# Shaping a nanobody against a Bacteroidales thioredoxin

The surface covered here belongs to a thioredoxin from Bacteroidales. It spans neighbouring strands, the loops around them and the end of a helix, mixing small hydrophobic patches with charged side chains and exposed backbone. The binder is a 113-residue nanobody.

Target: MGKLLVLIALCLDMTACSNSGESRQPEAAKAKGDVVEVLYFHGKQRCATCIAIEKYTKELLAAQYGAQQRDSMLVFRNVDLTEEKQLADKYEVTWSSLVVVDHNADGSEKPVNMTDFAFRNARKSPDKFKAGLARQIDEMLKD

Starting nanobody: EVQLVESGGGVVQPGGSLRLSCVASRITFSLILMAWYRQTPGNQRDWLATILLNGRTKYADSVKGRFTVSRDNAKNTVYLQMNSLRPEDTALYYCRDNIWGYWGQGTLVTVSS

Modelled complex:
Amino acid sequence: MGKLLVLIALCLDMTACSNSGESRQPEAAKAKGDVVEVLYFHGKQRCATCIAIEKYTKELLAAQYGAQQRDSMLVFRNVDLTEEKQLADKYEVTWSSLVVVDHNADGSEKPVNMTDFAFRNARKSPDKFKAGLARQIDEMLKD
Amino acid sequence: EVQLVESGGGVVQPGGSLRLSCVASRITFSLILMAWYRQTPGNQRDWLATILLNGRTKYADSVKGRFTVSRDNAKNTVYLQMNSLRPEDTALYYCRDNIWGYWGQGTLVTVSS
């Protein structure tokens, strides 16, 4: 006695172009990010590089993203790892980390972990750190 | 504690209207990206509409033109105005803060004759 389990996921493609309106079908816009969140995670003890990452992130956002922050298109969030375990687990962080998240209207997210880039550059090359972070933010804002 | 509270659900005839409310209280919510979802038994929660802190809105195709999301920032409240209701709109309706990821407890909407 066997049970044949037939799971048919039928993705019916609409093959008939029944709409012959006066214009071509509008180009479907992909859902784009509506809010960019810059998350800086830290512990209770902060190393010099950790302090530099936070400092230069705040400087960049104040200097170049004032309008986006006022319009709530860009949010900075400074997170204590020991107090926000669920958030840290969500982005799979266990130590000081910089994560930039593109939040879409439908609740989907596109996180980018920039921790290694931040630790390599924030103290040694602050302008390179700011430029790379700005490039990531700008890409998510344009999406 | 999660303190998003939906209200305004109830029983309504097809073609009728309801307005749902979602009040945020007690803890810090961003309120920057607030959304409405609904769920029928045995299914995942479906996104319906989103409103940003600045008032910009987006809608799922299934409700565009019938549902309107709005907000009153002084009251920390988001609304969902539902018009031209259909039996298929019967569901448990939730609001969510999509930045912080917090859900309300839901309010039931039943559309039946």

All structures are computed, and each verdict rests on a predicted assessment of the interface, not a measured affinity. Numbering runs sequentially along each chain, without an antibody scheme. Each variant is compared with the reference, the best design so far. Substitutions are always in the binder, mostly its CDR loops.

## 1. What do L33Q and I99L do?

The predicted effect is strongly negative. In the starting design, L33 in CDR1 and I99 in CDR3 both rest against target V35 and H103. The variant has no reliable pose, perhaps because both sides of this hydrophobic contact change at once.

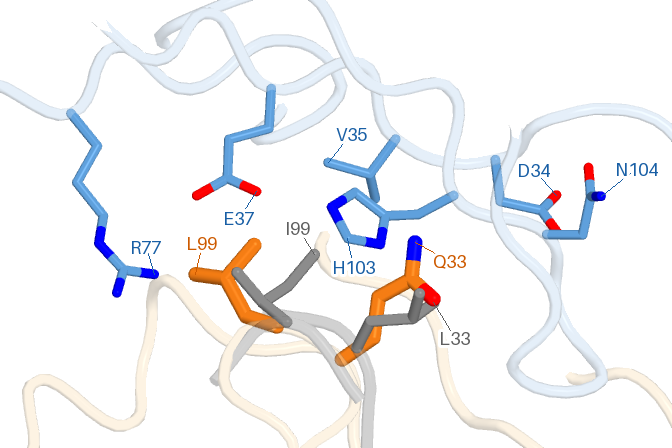
I99L and L33Q, laid onto the earlier pose near target V35 and H103, with old side chains gray, new ones orange and target residues blue. The close-ups each come from a single predicted structure, whose polar contacts are dashed; the text follows the consensus of the predictions, so the two can differ.

## 2. How does L33Q fare with W100R?

This pair comes out ahead in the prediction and becomes the reference. The pose shifts, and Q33 hydrogen-bonds to the backbone of target H103, which leucine's side chain cannot do. In CDR3, W100 lay against target R77; R100 forms a salt bridge with target E37 and touches L87, despite R77's like charge nearby. Either substitution could be responsible.

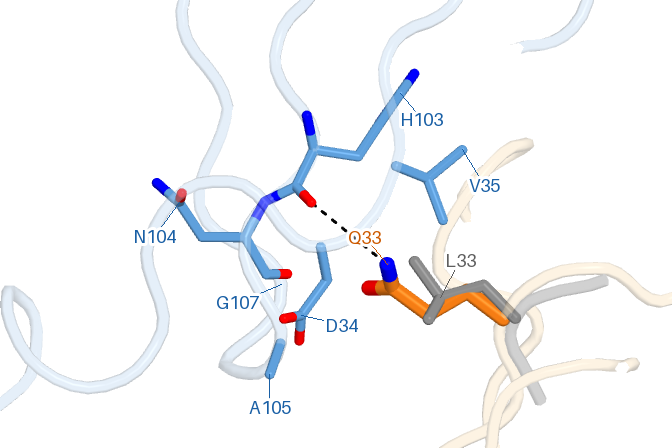
L33Q beside target V35 and H103.

## 3. What follows from L53I, N54D and I99V?

The modelled interface deteriorates sharply. In CDR2, I53 only grazes target S72, where leucine sat snugly. D54 loses asparagine's hydrogen bond to the target D71 backbone and puts one acid near another. The shorter V99 keeps target H103 but loses V35, and R100's salt bridge goes too.

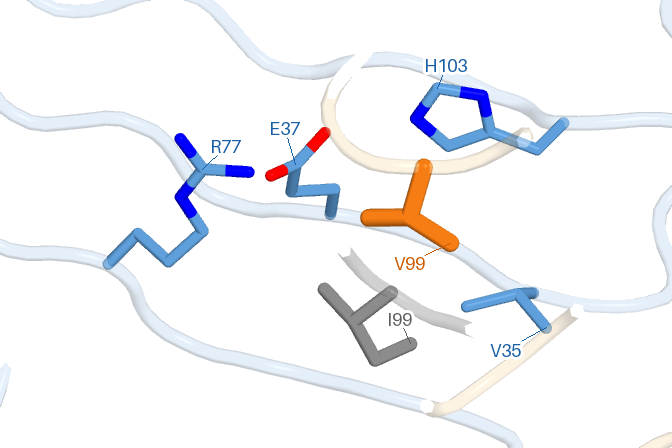
I99V near target V35 and H103.

## 4. What about T50W, R96N and N98H?

Together they are predicted to impair binding severely, leaving no dependable pose. R96 and N98 in CDR3 were marginal contacts, whereas T50 in CDR2 hydrogen-bonded to the target A105 backbone. Bulky tryptophan may not fit there.

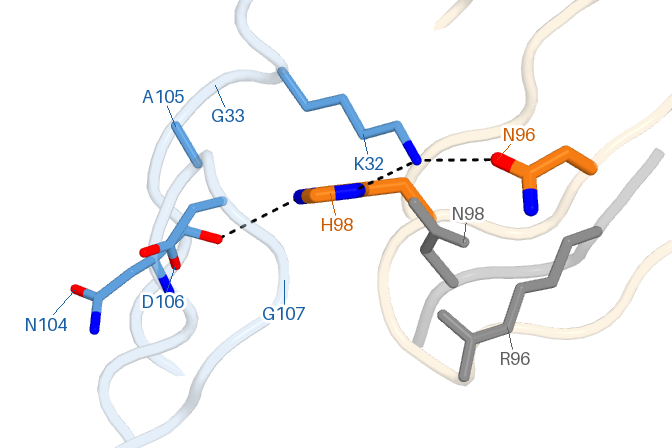
N98H and R96N near target A105, D106 and G107.

## 5. Do F29Y and R56N change anything?

The variant outperforms in silico, and both substitutions are carried forward. F29 in CDR1 only brushed target R77, as R56 in CDR2 did target M73, and neither replacement makes a steady contact. R100 even loses its salt bridge to target E37. The contacts do not explain this gain.

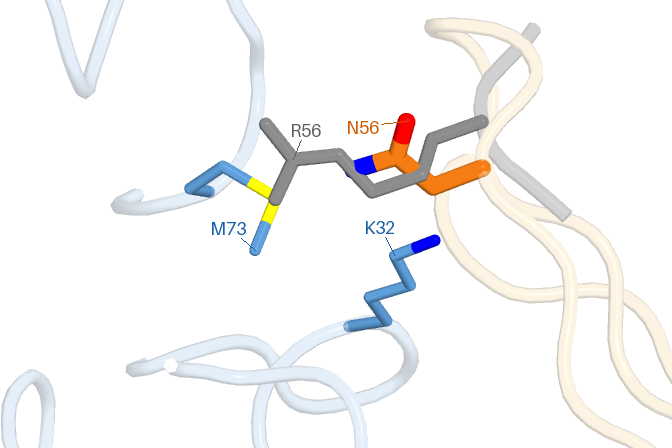
R56N near target K32 and M73.

## 6. How do L53V and I99V compare?

They come out behind in the prediction. V53 hardly reaches target S72, and V99 again holds target H103 without V35. Each valine is a carbon shorter than the residue it replaces, so lost reach is a plausible cause.

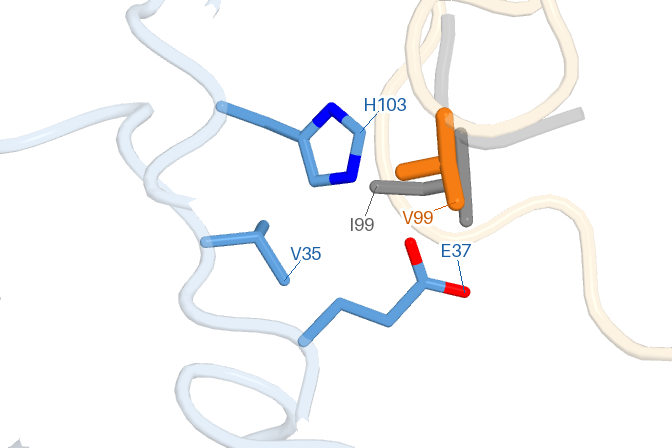
I99V beside target V35 and H103.

## 7. What happens with T50D and N54Y?

The predicted effect is heavily negative, with no trustworthy pose. In the reference, T50 and N54 hydrogen-bond to the backbone of target A105 and D71, respectively. A charge at one site and a large ring at the other probably disturb these close polar fits.

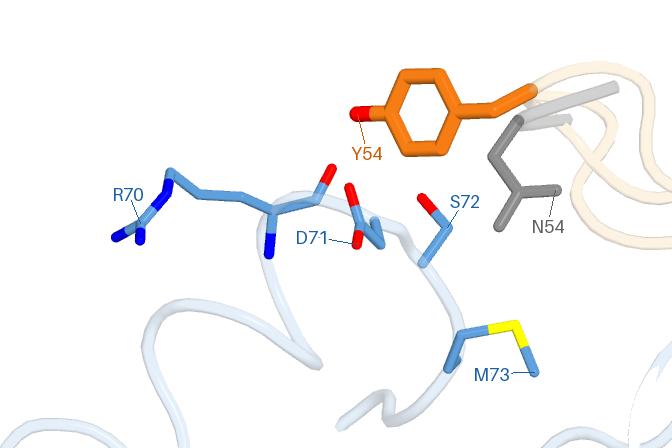
N54Y laid onto the earlier pose near target D71 and S72.

## 8. Where do K58D and I99T lead?

The variant underperforms badly in silico. D58 in CDR2 keeps lysine's contact with target A105 and adds D106. T99, however, leaves target V35 and H103 and makes a backbone hydrogen bond to target K90. The pose shifts and Q33 loses its backbone bonds, suggesting that a polar residue at 99 cannot hold the hydrophobic patch.

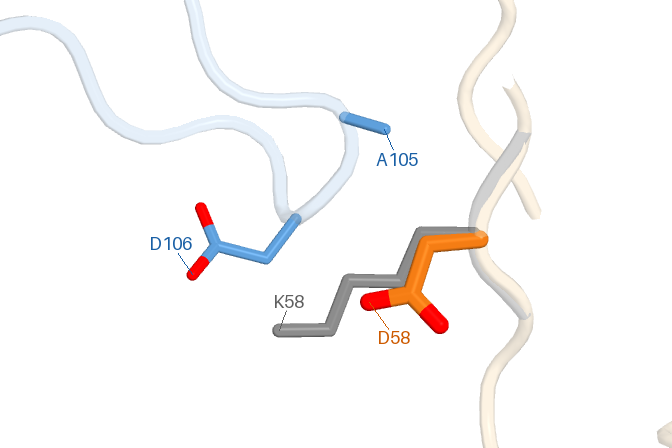
K58D near target A105 and D106, with the old binder laid onto the new pose.

## 9. How do Q33Y and R100Y fare?

The modelled interface deteriorates markedly. Y33 retains glutamine's hydrogen bonds to the backbone of target G33 and H103, adds A105 and covers more surface. Y100 lies against target R77 without arginine's like charge. These apparent gains do not explain the outcome, though N54 does lose its bond to target D71.

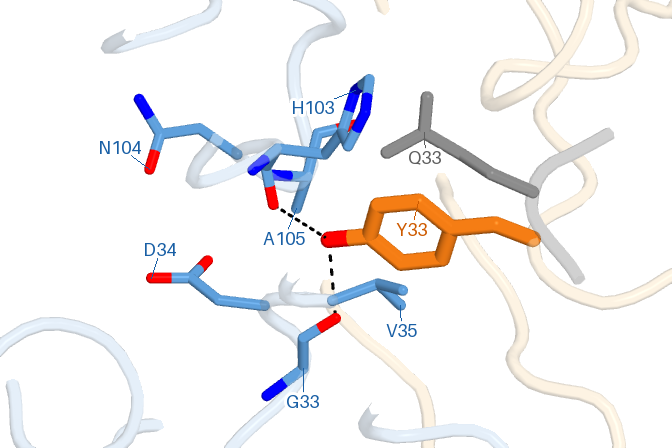
Q33Y among target G33, V35, H103 and A105.

## 10. What comes of T57I and K58E?

This CDR2 pair falls far behind in the prediction and yields no credible pose. T57 had no steady contact, while K58 leaned on target A105. Reversing the charge near acidic target D106 might hurt, but isoleucine could equally disturb the loop.

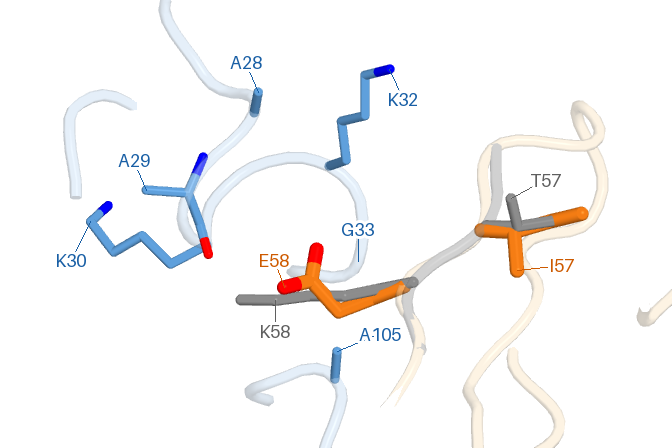
K58E and T57I laid onto the earlier pose near target K32 and A105.

## 11. What do Q33L, N56Y and N98Y bring?

They are predicted to impair binding greatly. Y56, replacing a residue without steady contacts, spreads over target A31, K32, G33 and A105. But L33 gives up glutamine's hydrogen bonds, and Y98 trades a bond to target A105 for contact with G107. As the pose shifts, binder framework residues Y37 and W47 lose their backbone bonds too. Added surface apparently cannot compensate.

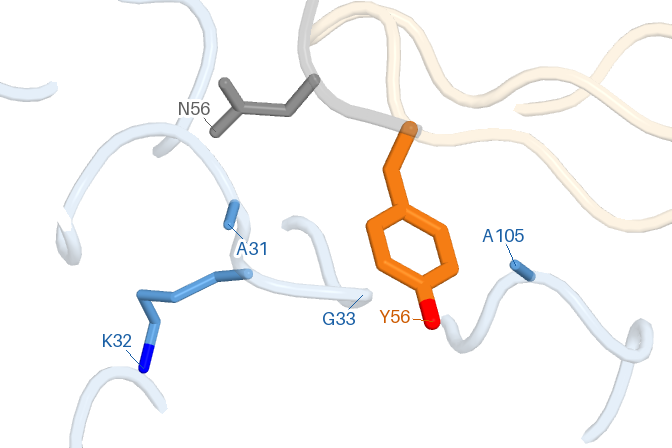
N56Y beside target A31, K32, G33 and A105.

## 12. And N56Y with R96Q and R100E?

The predicted effect is strongly negative, and no pose is reliable. N56 and R96 contributed little direct contact. Replacing R100 with glutamate might seem to suit target R77, but acidic E37 is also nearby. The three effects cannot be separated.

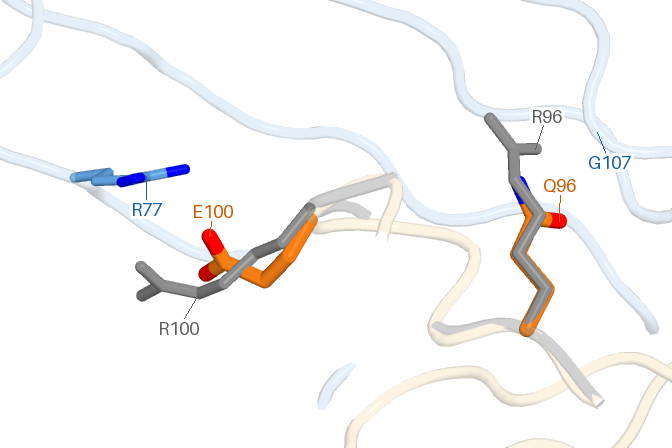
R100E and R96Q laid onto the earlier pose near target R77 and G107.

## 13. What results from L52V, K58D and N98H?

The modelled interface improves, making this the reference. V52 in CDR2 keeps target G33 and V35 but releases M73. D58 stays against target A105, and H98 exchanges a hydrogen bond to A105 for contact with G107. Binder I32 loses target S72, and Y37 its bond to target D106, so the contacts offer no clear explanation. K58D and N98H each appeared in a losing variant, showing how much accompanying substitutions matter.

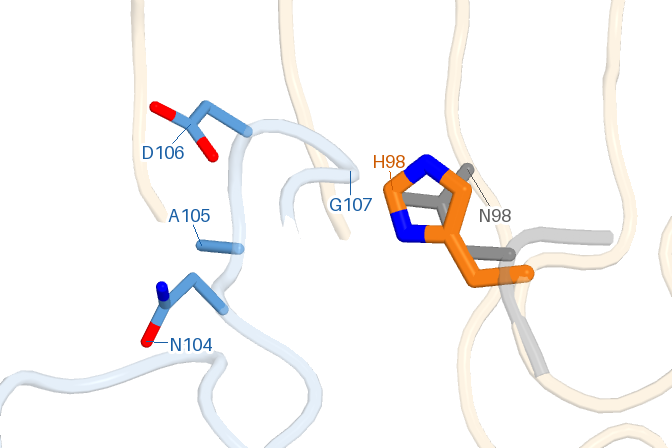
N98H near target A105 and G107.

## 14. How do Q33N and R100E compare?

They underperform severely in silico, without a convincing pose. Asparagine keeps glutamine's amide but may be too short to reach the backbone of target G33 and H103. R100E, which reverses the charge beside target R77, is again a possible contributor.

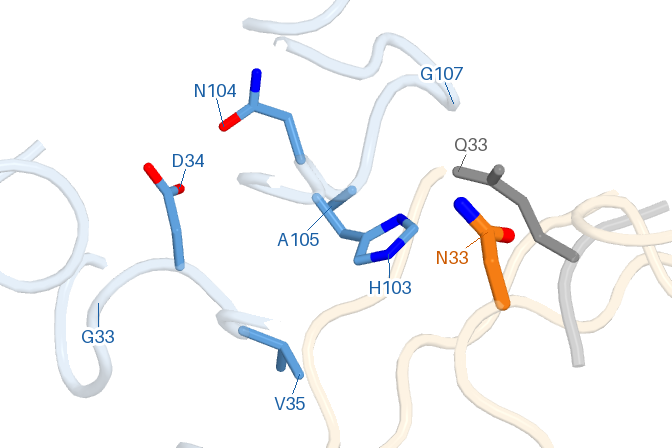
Q33N near target G33, V35 and H103.

## 15. What do L53W and N56D do?

The pair comes out far behind in the prediction. The pose shifts, and W53, for all its size, scarcely meets target S72. N56 had settled against target K32; D56 only skims it, despite the opposite charges.

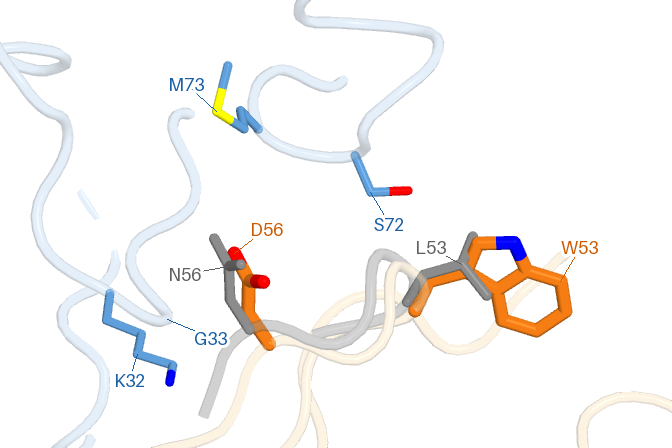
N56D and L53W near target K32 and S72.

## 16. What about L53Y with T57E?

The modelled interface deteriorates steeply. Y53 loosens the contact with target S72, while E57 remains as marginal to target K32 as threonine was, though binder D58 now reaches that lysine. Smaller and larger residues at 53 both lose grip, suggesting that leucine's shape matters.

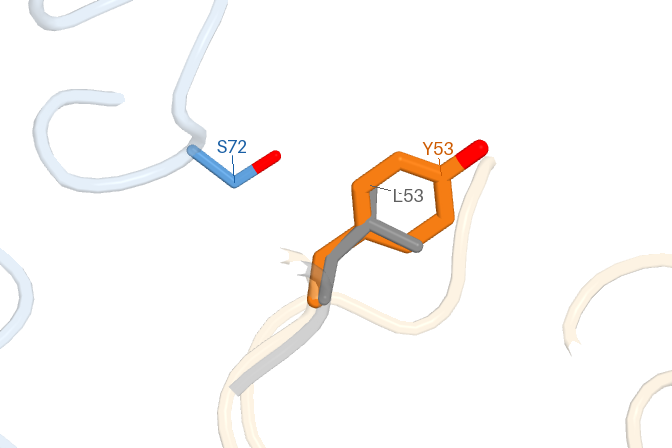
L53Y beside target S72.

## 17. Where do Q33M, D58K and H98L lead?

The predicted effect is negative. M33 lies against target D34, V35, H103 and N104 but loses glutamine's hydrogen bonds. K58 and L98 keep their predecessors' contacts with target A105 and G107, while L53 slips off target S72. The missing bonds may outweigh the extra hydrophobic contact.

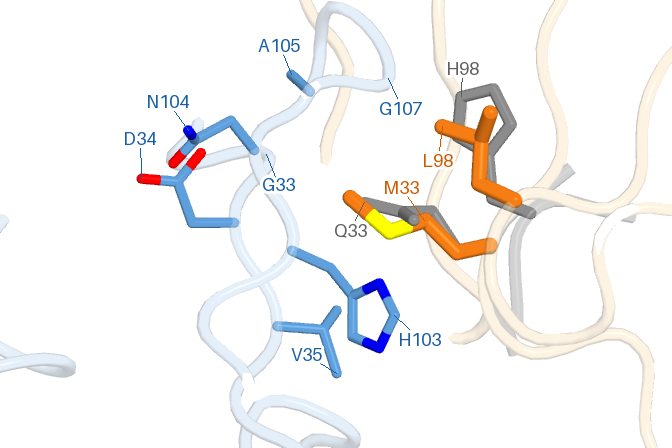
Q33M and H98L near target V35, H103 and G107.

## 18. How do Q33L, D58K and H98N fare?

Restoring these starting residues is predicted to impair binding greatly. L33 retains target V35 without the hydrogen bonds, K58 keeps target A105, and N98 only brushes the loop around target G107. Binder Y37 regains its bond to target D106 and I32 reaches target V75, apparently too little to compensate.

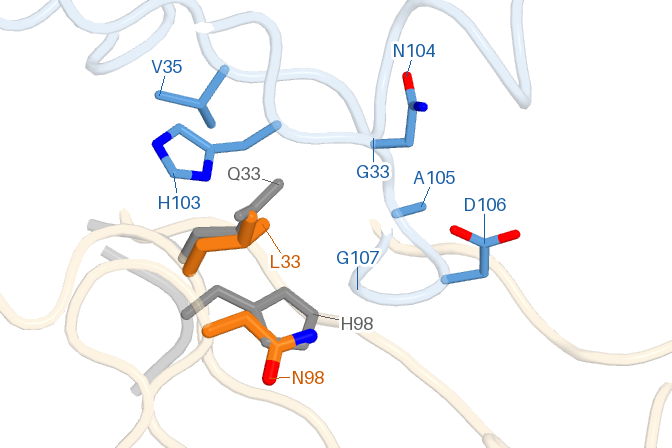
Q33L and H98N near target V35, H103 and G107.

## The design and its target

The best design is variant 13, which carries F29Y, L33Q, L52V, R56N, K58D, N98H and W100R. It comes out far ahead of the start in the prediction, with a confidently modelled interface.

Final nanobody: EVQLVESGGGVVQPGGSLRLSCVASRITYSLIQMAWYRQTPGNQRDWLATIVLNGNTDYADSVKGRFTVSRDNAKNTVYLQMNSLRPEDTALYYCRDHIRGYWGQGTLVTVSS

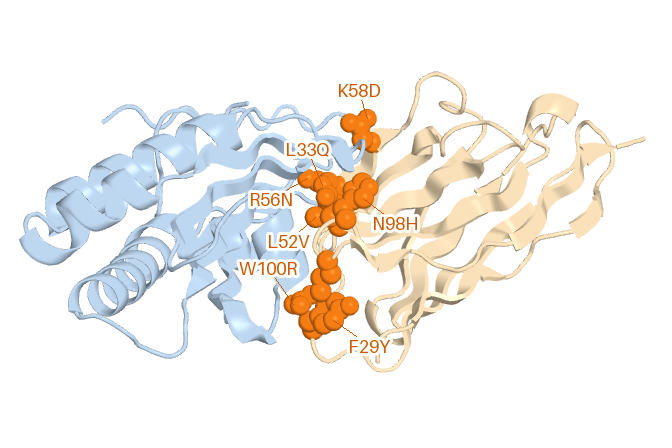
The final complex, with the target pale blue, the binder pale orange and side chains that differ from the start as orange spheres.

No substitution was tested alone, so the lessons are inferences. The predictions favor hydrophobic cover for target V35 from binder I32, V52 and I99, with isoleucine at 99 also reaching target H103. Around that patch they favor hydrogen bonds to exposed target backbone: Q33 to G33 and H103, T50 and W47 to A105, and N54 to D71. Leucine at 53 suits target S72. Arginine at 100 is retained beside target R77, although its salt bridge does not last.

The predictions argue against shortening or reshaping 53 and 99, putting bulky rings or acids at 50 and 54, and placing glutamate at 100. At 33, they favor glutamine's long, slim, polar side chain over shorter, aromatic or purely hydrophobic ones.